Designing a minibinder against a Bacteroidota DUF695 domain-containing protein

Target sequence: MAFFSFKKENKEDKFWNWFIKNEEYIYKNVDNLELRDAIFDDITEHFQEIDENLTFEFSPIHENGIREFSISADGIEESFSAVNKMISKSPKLKNWQFNSFRQRIPGDELTINYGDYKIGYDDIYFTYSTENDELGIELFTRNFDDSGEMKNVIYILLDGLIGEYDVTVNINWIEWKKLEEKNIQNLQPLTDLRKVIDHRKKLN

Starting binder: METIEEAIEEFAEDHDVDLDDLRSIVENVRSRVKRKNLDSPETAEKFKKQLIRELQRYLYSVSDDSDPITISVNFPFEE

Predicted structure:
């Protein structure tokens, strides 16, 4: 009996098969800036065939010899299922850790200068509500101007603080407010948001 | 008007890092954001956001993370 299996290699499997064939080269050379462009072009080509909003990040090689490869949807929730599907098909490789979404960056101090904006963690305070088992936050930012550009800078800070997934999925709403210095003692510093997010994730 | 090249030259001086490393980072970000569309506001914003993120990761990888991190990038791009 002849069994015909038409194996249409889906685009996720095509990417991971390519990655497996090249993983030792990528692991060794992604920090080599002369070789990096070709590696990134190949990954980008695969990702663009899968979902237009996919991007990626490599970590340095950590002290334990692990390099992380994180797949991101740039905070676009409608593409999160594509990220999760990619990672669900990822191989187990000795020197790699594959992550869904941008990961937290260590440290409690970060400042972004972008155009006329200079915004750091220490410029943002918050309050939060857990009504109806939904986390909503009010963000109070020094000199807040309600522009899309300023909100983008604040999202960069939030992604670094708690990670892309939690910003997008585990914060149900954000109210954007200008910080009034006289009110700071009634507010929490932004870095406390890590504890709020982490506590809620443990309850679930 | 400050170009991308002028912006990364200033970044390299401000953070005492290798300018050739930054040139490679810029090229990597261009390839991921399809640089041919940088003239559109949407594509330009994606490029700027991704470049800031990559510079943040670069400084983290080459510096002691016990120190405060400041990332300064000026984008004189036309809309």
């Amino acid at each position: 009996m002849a069994f015909f299996s038409f194996k249409k290699e889906n685009k996720e499997d095509k990417f991971w098969n390519w990655f497996i064939k090249n993983e030792e080269y990528i692991y060794k050379n992604v920090d080599n800036l002369e070789l990096r462009d070709a590696i990134f072009d190949d990954i980008t080509e695969h990702f663009q065939e899968i979902d237009e909003n996919l991007t990626f990040e490599f970590s340095p090689i950590h002290e334990n010899g692990i390099r992380e490869f994180s797949i991101s949807a740039d905070g676009i929730e409608e593409s999160f299922s594509a990220v999760n599907k990619m990672i669900s098909k990822s191989p187990k490789l000795k020197n790699w850790q594959f992550n869904s979404f941008r990961q937290r960056i260590p440290g409690d101090e970060l400042t972004i200068n972008y155009g006329d904006y200079k915004i750091g963690y220490d410029d943002i305070y918050f309050t939060y509500s857990t009504e109806n088992d939904e986390l909503g936050i009010e963000l109070f930012t020094r000199n807040f101007d309600d522009s899309g550009e300023m909100k983008n800078v604040i999202y960069i800070l939030l992604d670094g603080l708690i990670g892309e997934y939690d910003v997008t999925v585990n914060i149900n709403w954000i109210e954007w407010k200008k910080l009034e210095e006289k009110n700071i003692q009634n507010l929490q510093p932004l870095t406390d948001l890590r504890k709020v997010i982490d506590h809620r994730k443990k309850l679930n | 008007m400050e170009t991308i090249e002028e912006a990364i030259e200033e970044f390299a001086e401000d953070h005492d890092v290798d300018l050739d490393d930054l040139r490679s980072i810029v090229e990597n970000v261009r390839s991921r954001v399809k640089r041919k569309n940088l003239d559109s506001p949407e594509t330009a914003e994606k490029f700027k956001k991704q470049l800031i993120r990559e510079l943040q990761r670069y400084l983290y990888s080459v510096s002691d993370d016990s120190d405060p991190i400041t990332i300064s990038v000026n984008f004189p791009f036309e809309e």

However plausible they seem, all structures and binding effects here are computed, not measured.

1. The first candidate makes the replacements S31H, R57F and P68K. Binder S31 hydrogen-bonds to target D41, R57 salt-bridges to target E57, and P68 rests on target E109. Predicted effect on affinity: detrimental. No reliable bound arrangement emerges. Phenylalanine cannot keep the salt bridge, which may contribute.

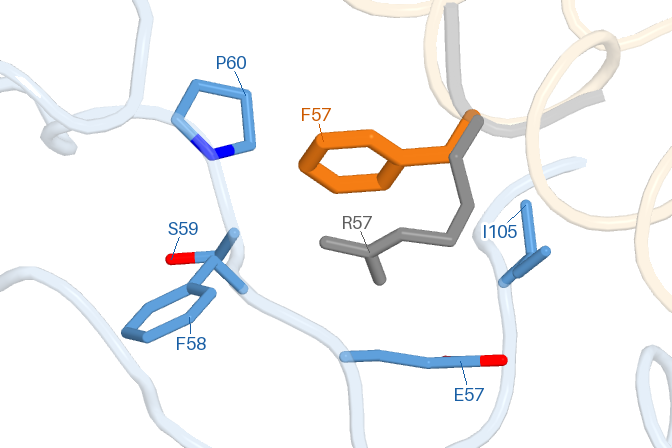
R57F overlaid on the baseline near target E57, P60 and I105, with the old side chain gray, the new one orange and target residues blue. Throughout, dashed lines are the polar contacts of just the one model drawn; the text follows the consensus of the predictions, so the two can differ.

2. Next come D21S, K49E, Q56R and I69Y. D21 touches target L33, K49 target D74 and I156, Q56 target I105 and L110, and I69 target L110 and T111. The variant's predicted affinity sinks below the baseline. Its placement is uncertain, but turning the salt bridge to target D74 into repulsion is a plausible cost.

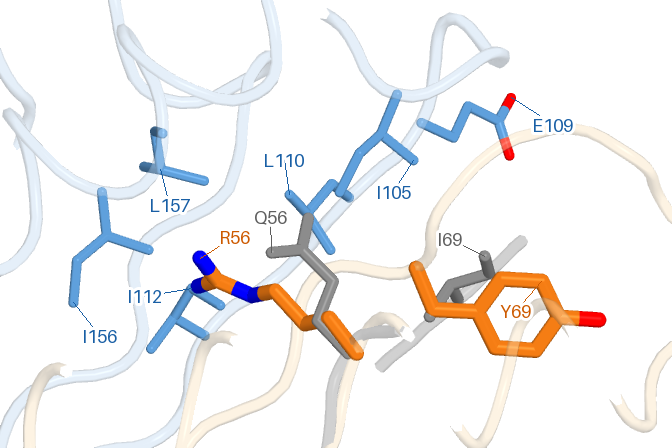
I69Y and Q56R overlaid on the baseline near target I105, E109 and L110.

3. This candidate combines R53Y, P68Y and I69L. R53 salt-bridges to target E57 and lies against target R102, while P68 and I69 meet target residues 109–111. Against the baseline, the predicted advantage goes to the baseline. The model finds no convincing fit, perhaps because tyrosine lacks arginine's charge.

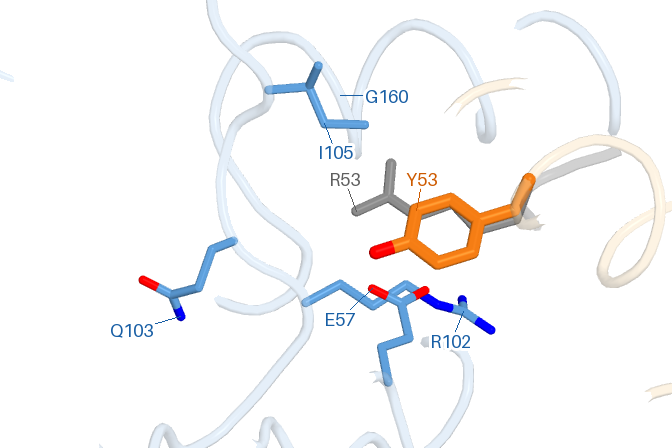
R53Y overlaid on the baseline near target E57 and R102.

4. Consider S24K, E45R, K48I and R53H. S24 touches target L33, E45 and K48 contact target Y114, and R53 pairs with target E57. I'd call this set a predicted loser for binding. Its contacts cannot be trusted, though losing arginine at 53 is again a suspect.

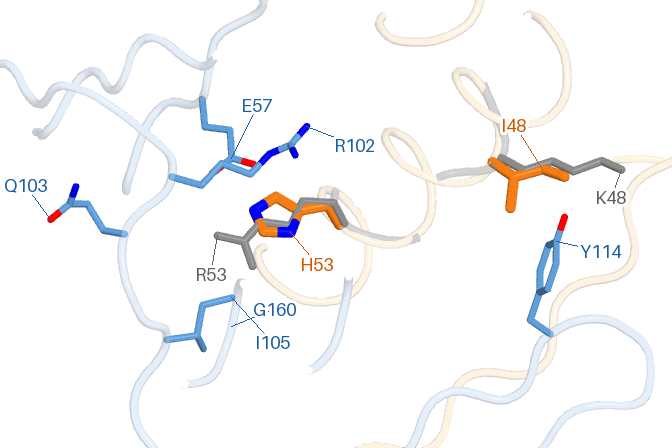
R53H and K48I overlaid on the baseline near target E57, R102 and Y114.

5. Now take R35S, K49L and D65P. R35 and D65 have no steady partners, while K49 contacts target D74 and I156. Expected effect on affinity: beneficial, and all three are carried forward. S35 hydrogen-bonds to target D41 and T44, L49 nestles against target Y114, N152 and I156, and P65 grazes target G107. A short polar group probably fits close to the target's helix, and leucine's nonpolar packing may outweigh the lost salt bridge.

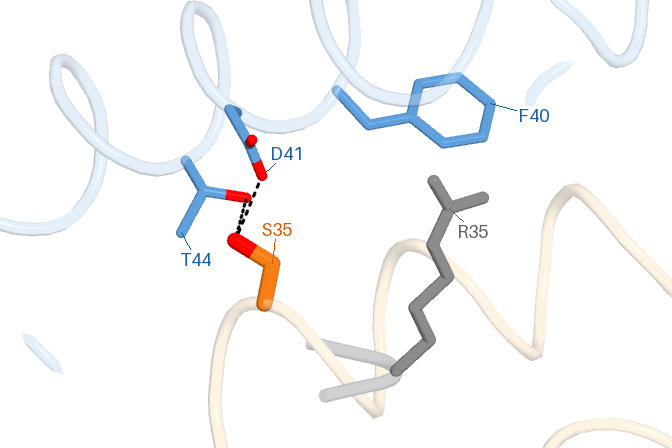
R35S beside target F40, D41 and T44, with the old binder overlaid on the new complex.

6. Here the replacements are N28D, Y60N and I71M. N28 lies on target F40, and Y60 on target I105 and P106. I71 touches target L110 and makes backbone bonds to target T111 and N113. Predicted affinity falls far below the baseline. No dependable complex results. Methionine may support strand pairing less well than β-branched isoleucine, and aspartate may suit an aromatic neighbor poorly.

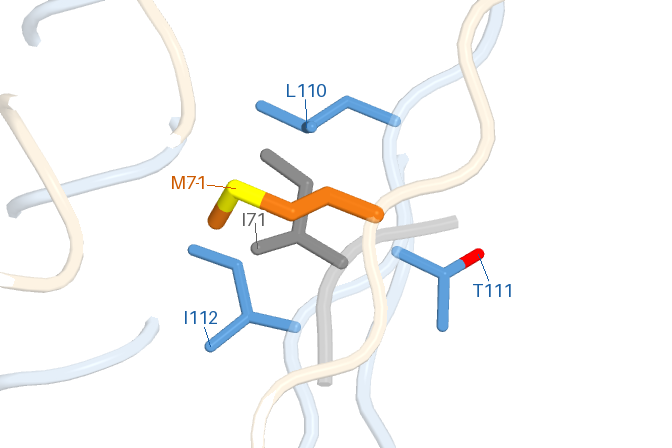
I71M beside target L110, T111 and I112.

7. This candidate carries T43S, E45D and S72D. T43 has no lasting contact, E45 hydrogen-bonds to target N152, and S72 to target N113. In predicted binding, the variant has the advantage and becomes the baseline. D45 bonds to target Y114, D72 rests against target N113, and S43 stays free. Binder K36 also gains a bond to the backbone of target E52. Such small rearrangements do not clearly explain the gain.

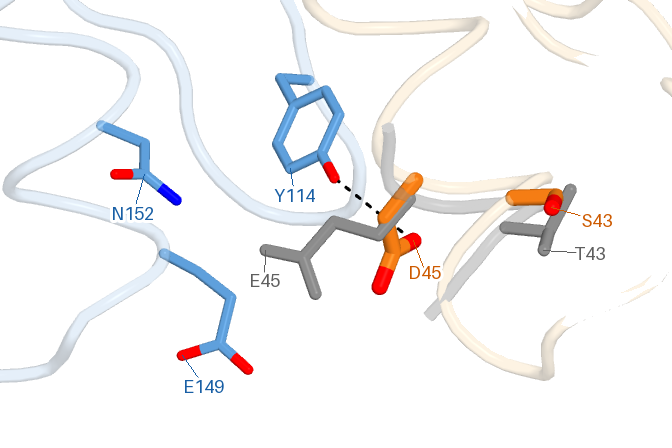
E45D and T43S, with target Y114, E149 and N152.

8. Next are D45G, R53E and D72E. D45 bonds to target Y114, and D72 touches target N113. R53 now salt-bridges to target D159 and lies against target R102 and I156. I'd call the set a heavy loser in predicted binding. The model cannot place it reliably. Glutamate at 53 would probably repel target D159, and glycine may loosen the binder's helix.

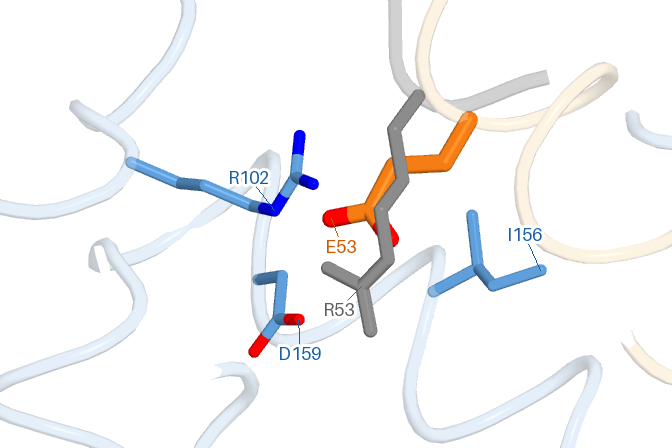
R53E beside target R102, I156 and D159.

9. Consider S31A, Q56A, Y60G and I69R. S31 contacts target R36, D37 and F40. Q56 and Y60 cover target I105, L110 and P106 between them, and I69 pairs with the target's strand at E109 and T111. Predicted effect on affinity: beneficial, so all four are kept. A31 sits on target F40, while A56, G60 and R69 only skim the target. Binder T70 and I71 gain hydrogen bonds to target E109. Removing bulk may let the strands settle together differently.

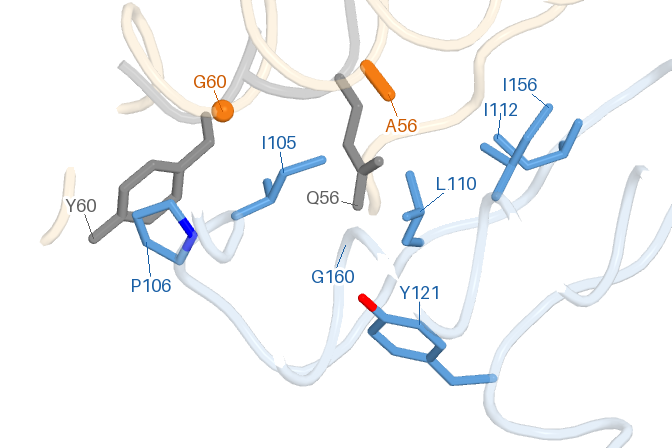
Q56A and Y60G near target I105, P106 and L110.

10. This candidate makes E27D, A56M and R57K. E27 touches target L33 and R36, A56 brushes target I105 and L110, and R57 bonds to the backbone of target Q103. Its expected affinity drops below the baseline. D27 keeps its neighbors, M56 presses on target I105, L110 and I156, and K57 bonds to target E57 and S70. However, binder S24 and N28 lose bonds to target R36, and S35 to target D41. Added bulk may shift the binder at the expense of these contacts.

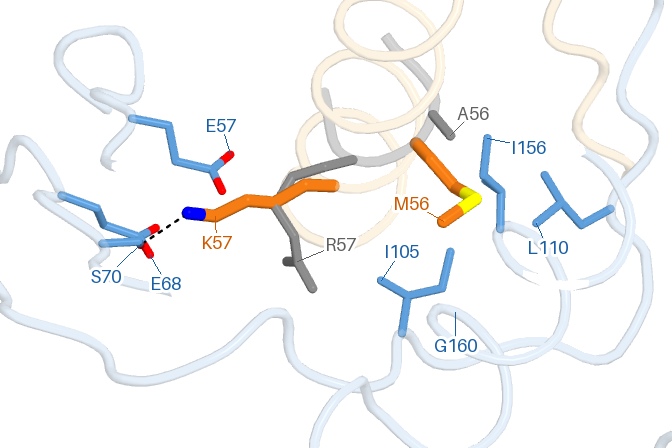
R57K and A56M near target E57, S70, I105 and L110.

11. Now take D45K, Q50D and D67S. D45 grazes target Y114, Q50 hydrogen-bonds to target R102, and D67 has no steady partner. The predicted advantage lies with the variant, which becomes the baseline. K45 only brushes target Y114 and N152, S67 stays free, and D50 sits near the like-charged target D74. These contacts do not explain the gain. It may arise elsewhere, since binder I25 now meets target P60, E27 salt-bridges to target R36, and S35 touches target F40.

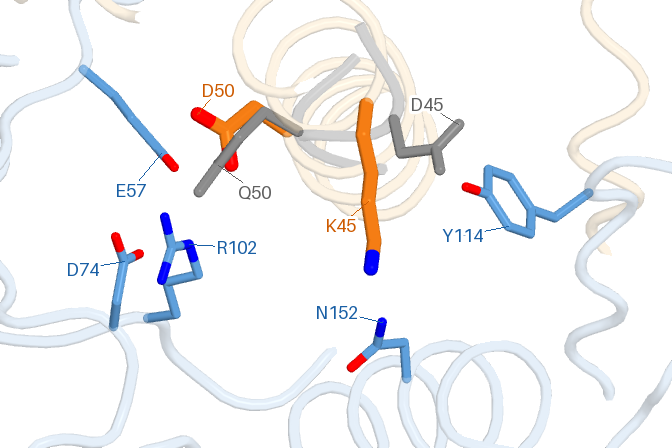
Q50D and D45K near target D74, R102, Y114 and N152.

12. The replacements here are D20E, R30K and N37G. D20 and N37 lack regular partners, and R30 lies near the like-charged target R36. I'd call this a loser for predicted binding. None of the new residues holds a contact, so the interface offers little explanation. Glycine might make the binder's loop too flexible.

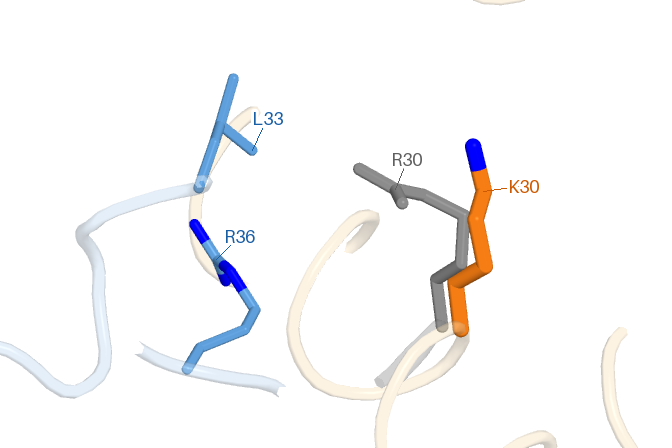
R30K near target L33 and R36.

13. Next come S24H, N28Y and R57K. S24 hydrogen-bonds to target D31, N28 rests on target F40, and R57 salt-bridges to target E57. Computed effect on affinity: strongly detrimental. H24 only skims target L33 and R36, Y28 contacts target R36, F40 and the F58 backbone, and K57 keeps the bridge. Binder D21 and I25 leave target P60, suggesting that the larger rings displace their helix.

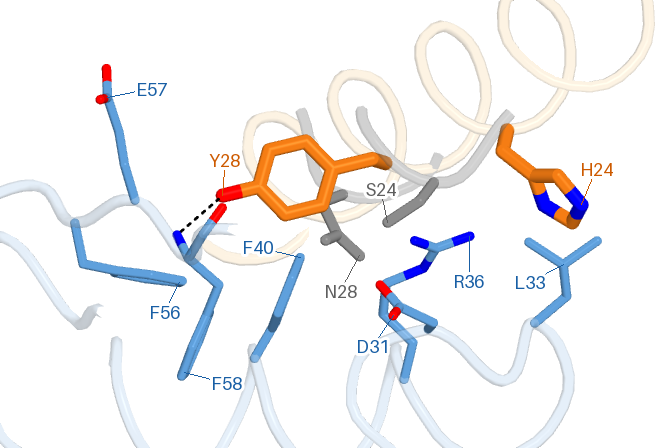
N28Y and S24H near target D31, R36, F40 and F58.

14. This candidate combines K46H, E54D, D72R and V73I. K46 salt-bridges to target D74, and E54 lies against target E57. D72 bonds to target N113, while V73 touches target I112 and pairs with the backbone of target T111 and N113. Predicted affinity sinks far below the baseline. No trustworthy arrangement appears, possibly because the salt bridge weakens or the strand pairing is disturbed.

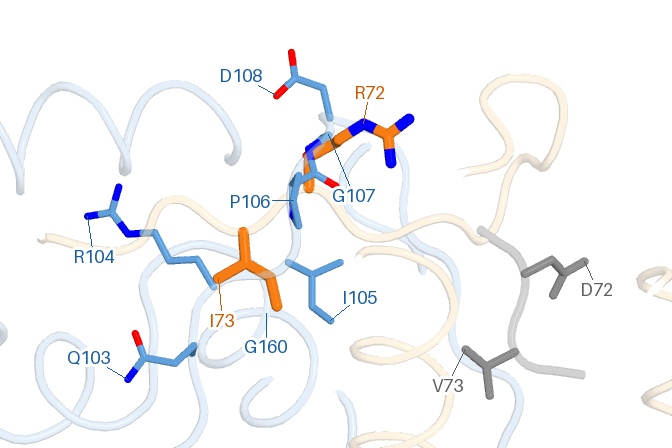
V73I and D72R overlaid on the baseline, with target residues Q103 to D108.

15. Consider S24I, N37G, R57K and R69I. S24 bonds to target D31, N37 is free, R57 pairs with target E57, and R69 grazes target E109. In predicted binding, the baseline has a large advantage. I24 touches target D31 without the hydrogen bond, G37 stays free, K57 keeps the bridge, and I69 regains strand pairing. The binder shifts, with I25 leaving target P60 and R32 leaving target F40. A nonpolar group facing aspartate may contribute.

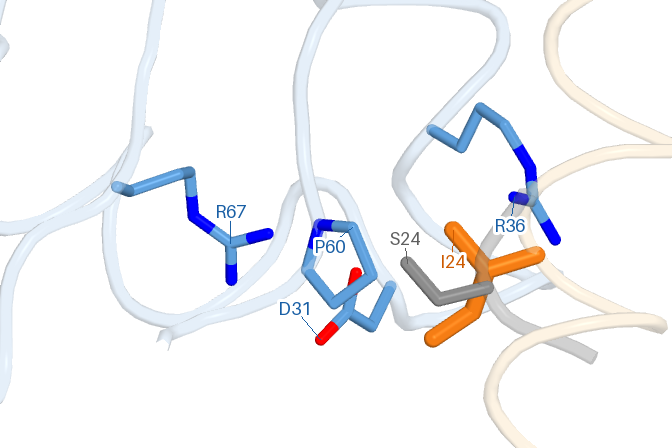
S24I near target D31, R36, P60 and R67.

The best design is candidate 11, which includes the replacements from candidates 5, 7 and 9. It has a confidently modelled interface and is predicted to bind far better than the start.

Final binder: METIEEAIEEFAEDHDVDLDDLRSIVENVRARVKSKNLDSPESAKKFKLDLIRELARYLGSVSDPSSPRTIDVNFPFEE

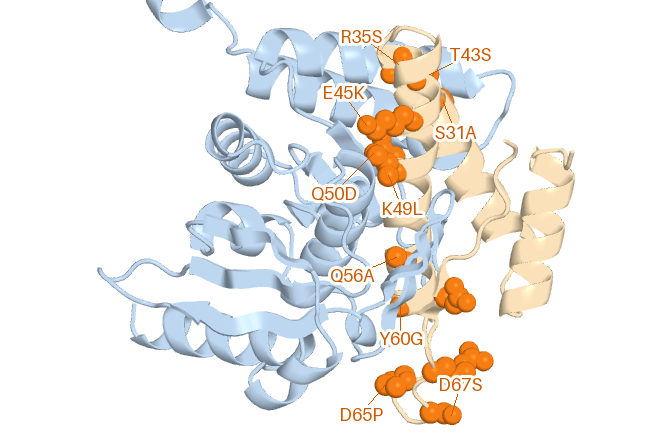
The final complex, with the target pale blue, the binder pale orange and side chains that differ from the start as orange spheres.

What does this target want? No replacement was tested alone, so the preferences are inferences. Along the binder's second helix, the predictions favor compact side chains: serine at 24 for target D31, asparagine at 28 and alanine at 31 against target F40, and serine at 35 for target T44. Longer residues complete this face, with I25 on target P60, E27 paired with target R36, and R32 on target F40 and F56.

On the third helix, they favor nonpolar L49 and I52 over the patch formed by target I112, Y114 and I156. Positive K46, R53 and R57 meet target D74, D159 and E57, respectively, while small residues suit 56 and 60. Beyond the helix, β-branched I71 and V73 pair with the target's strand from E109 to N113, and a short polar residue at 72 meets target N113.

The predictions argue against bulk at binder positions 24, 28 and 56, long side chains at 72, and glycine at 37. Every candidate that replaces R53 or R57 also fares worse, even with lysine at 57.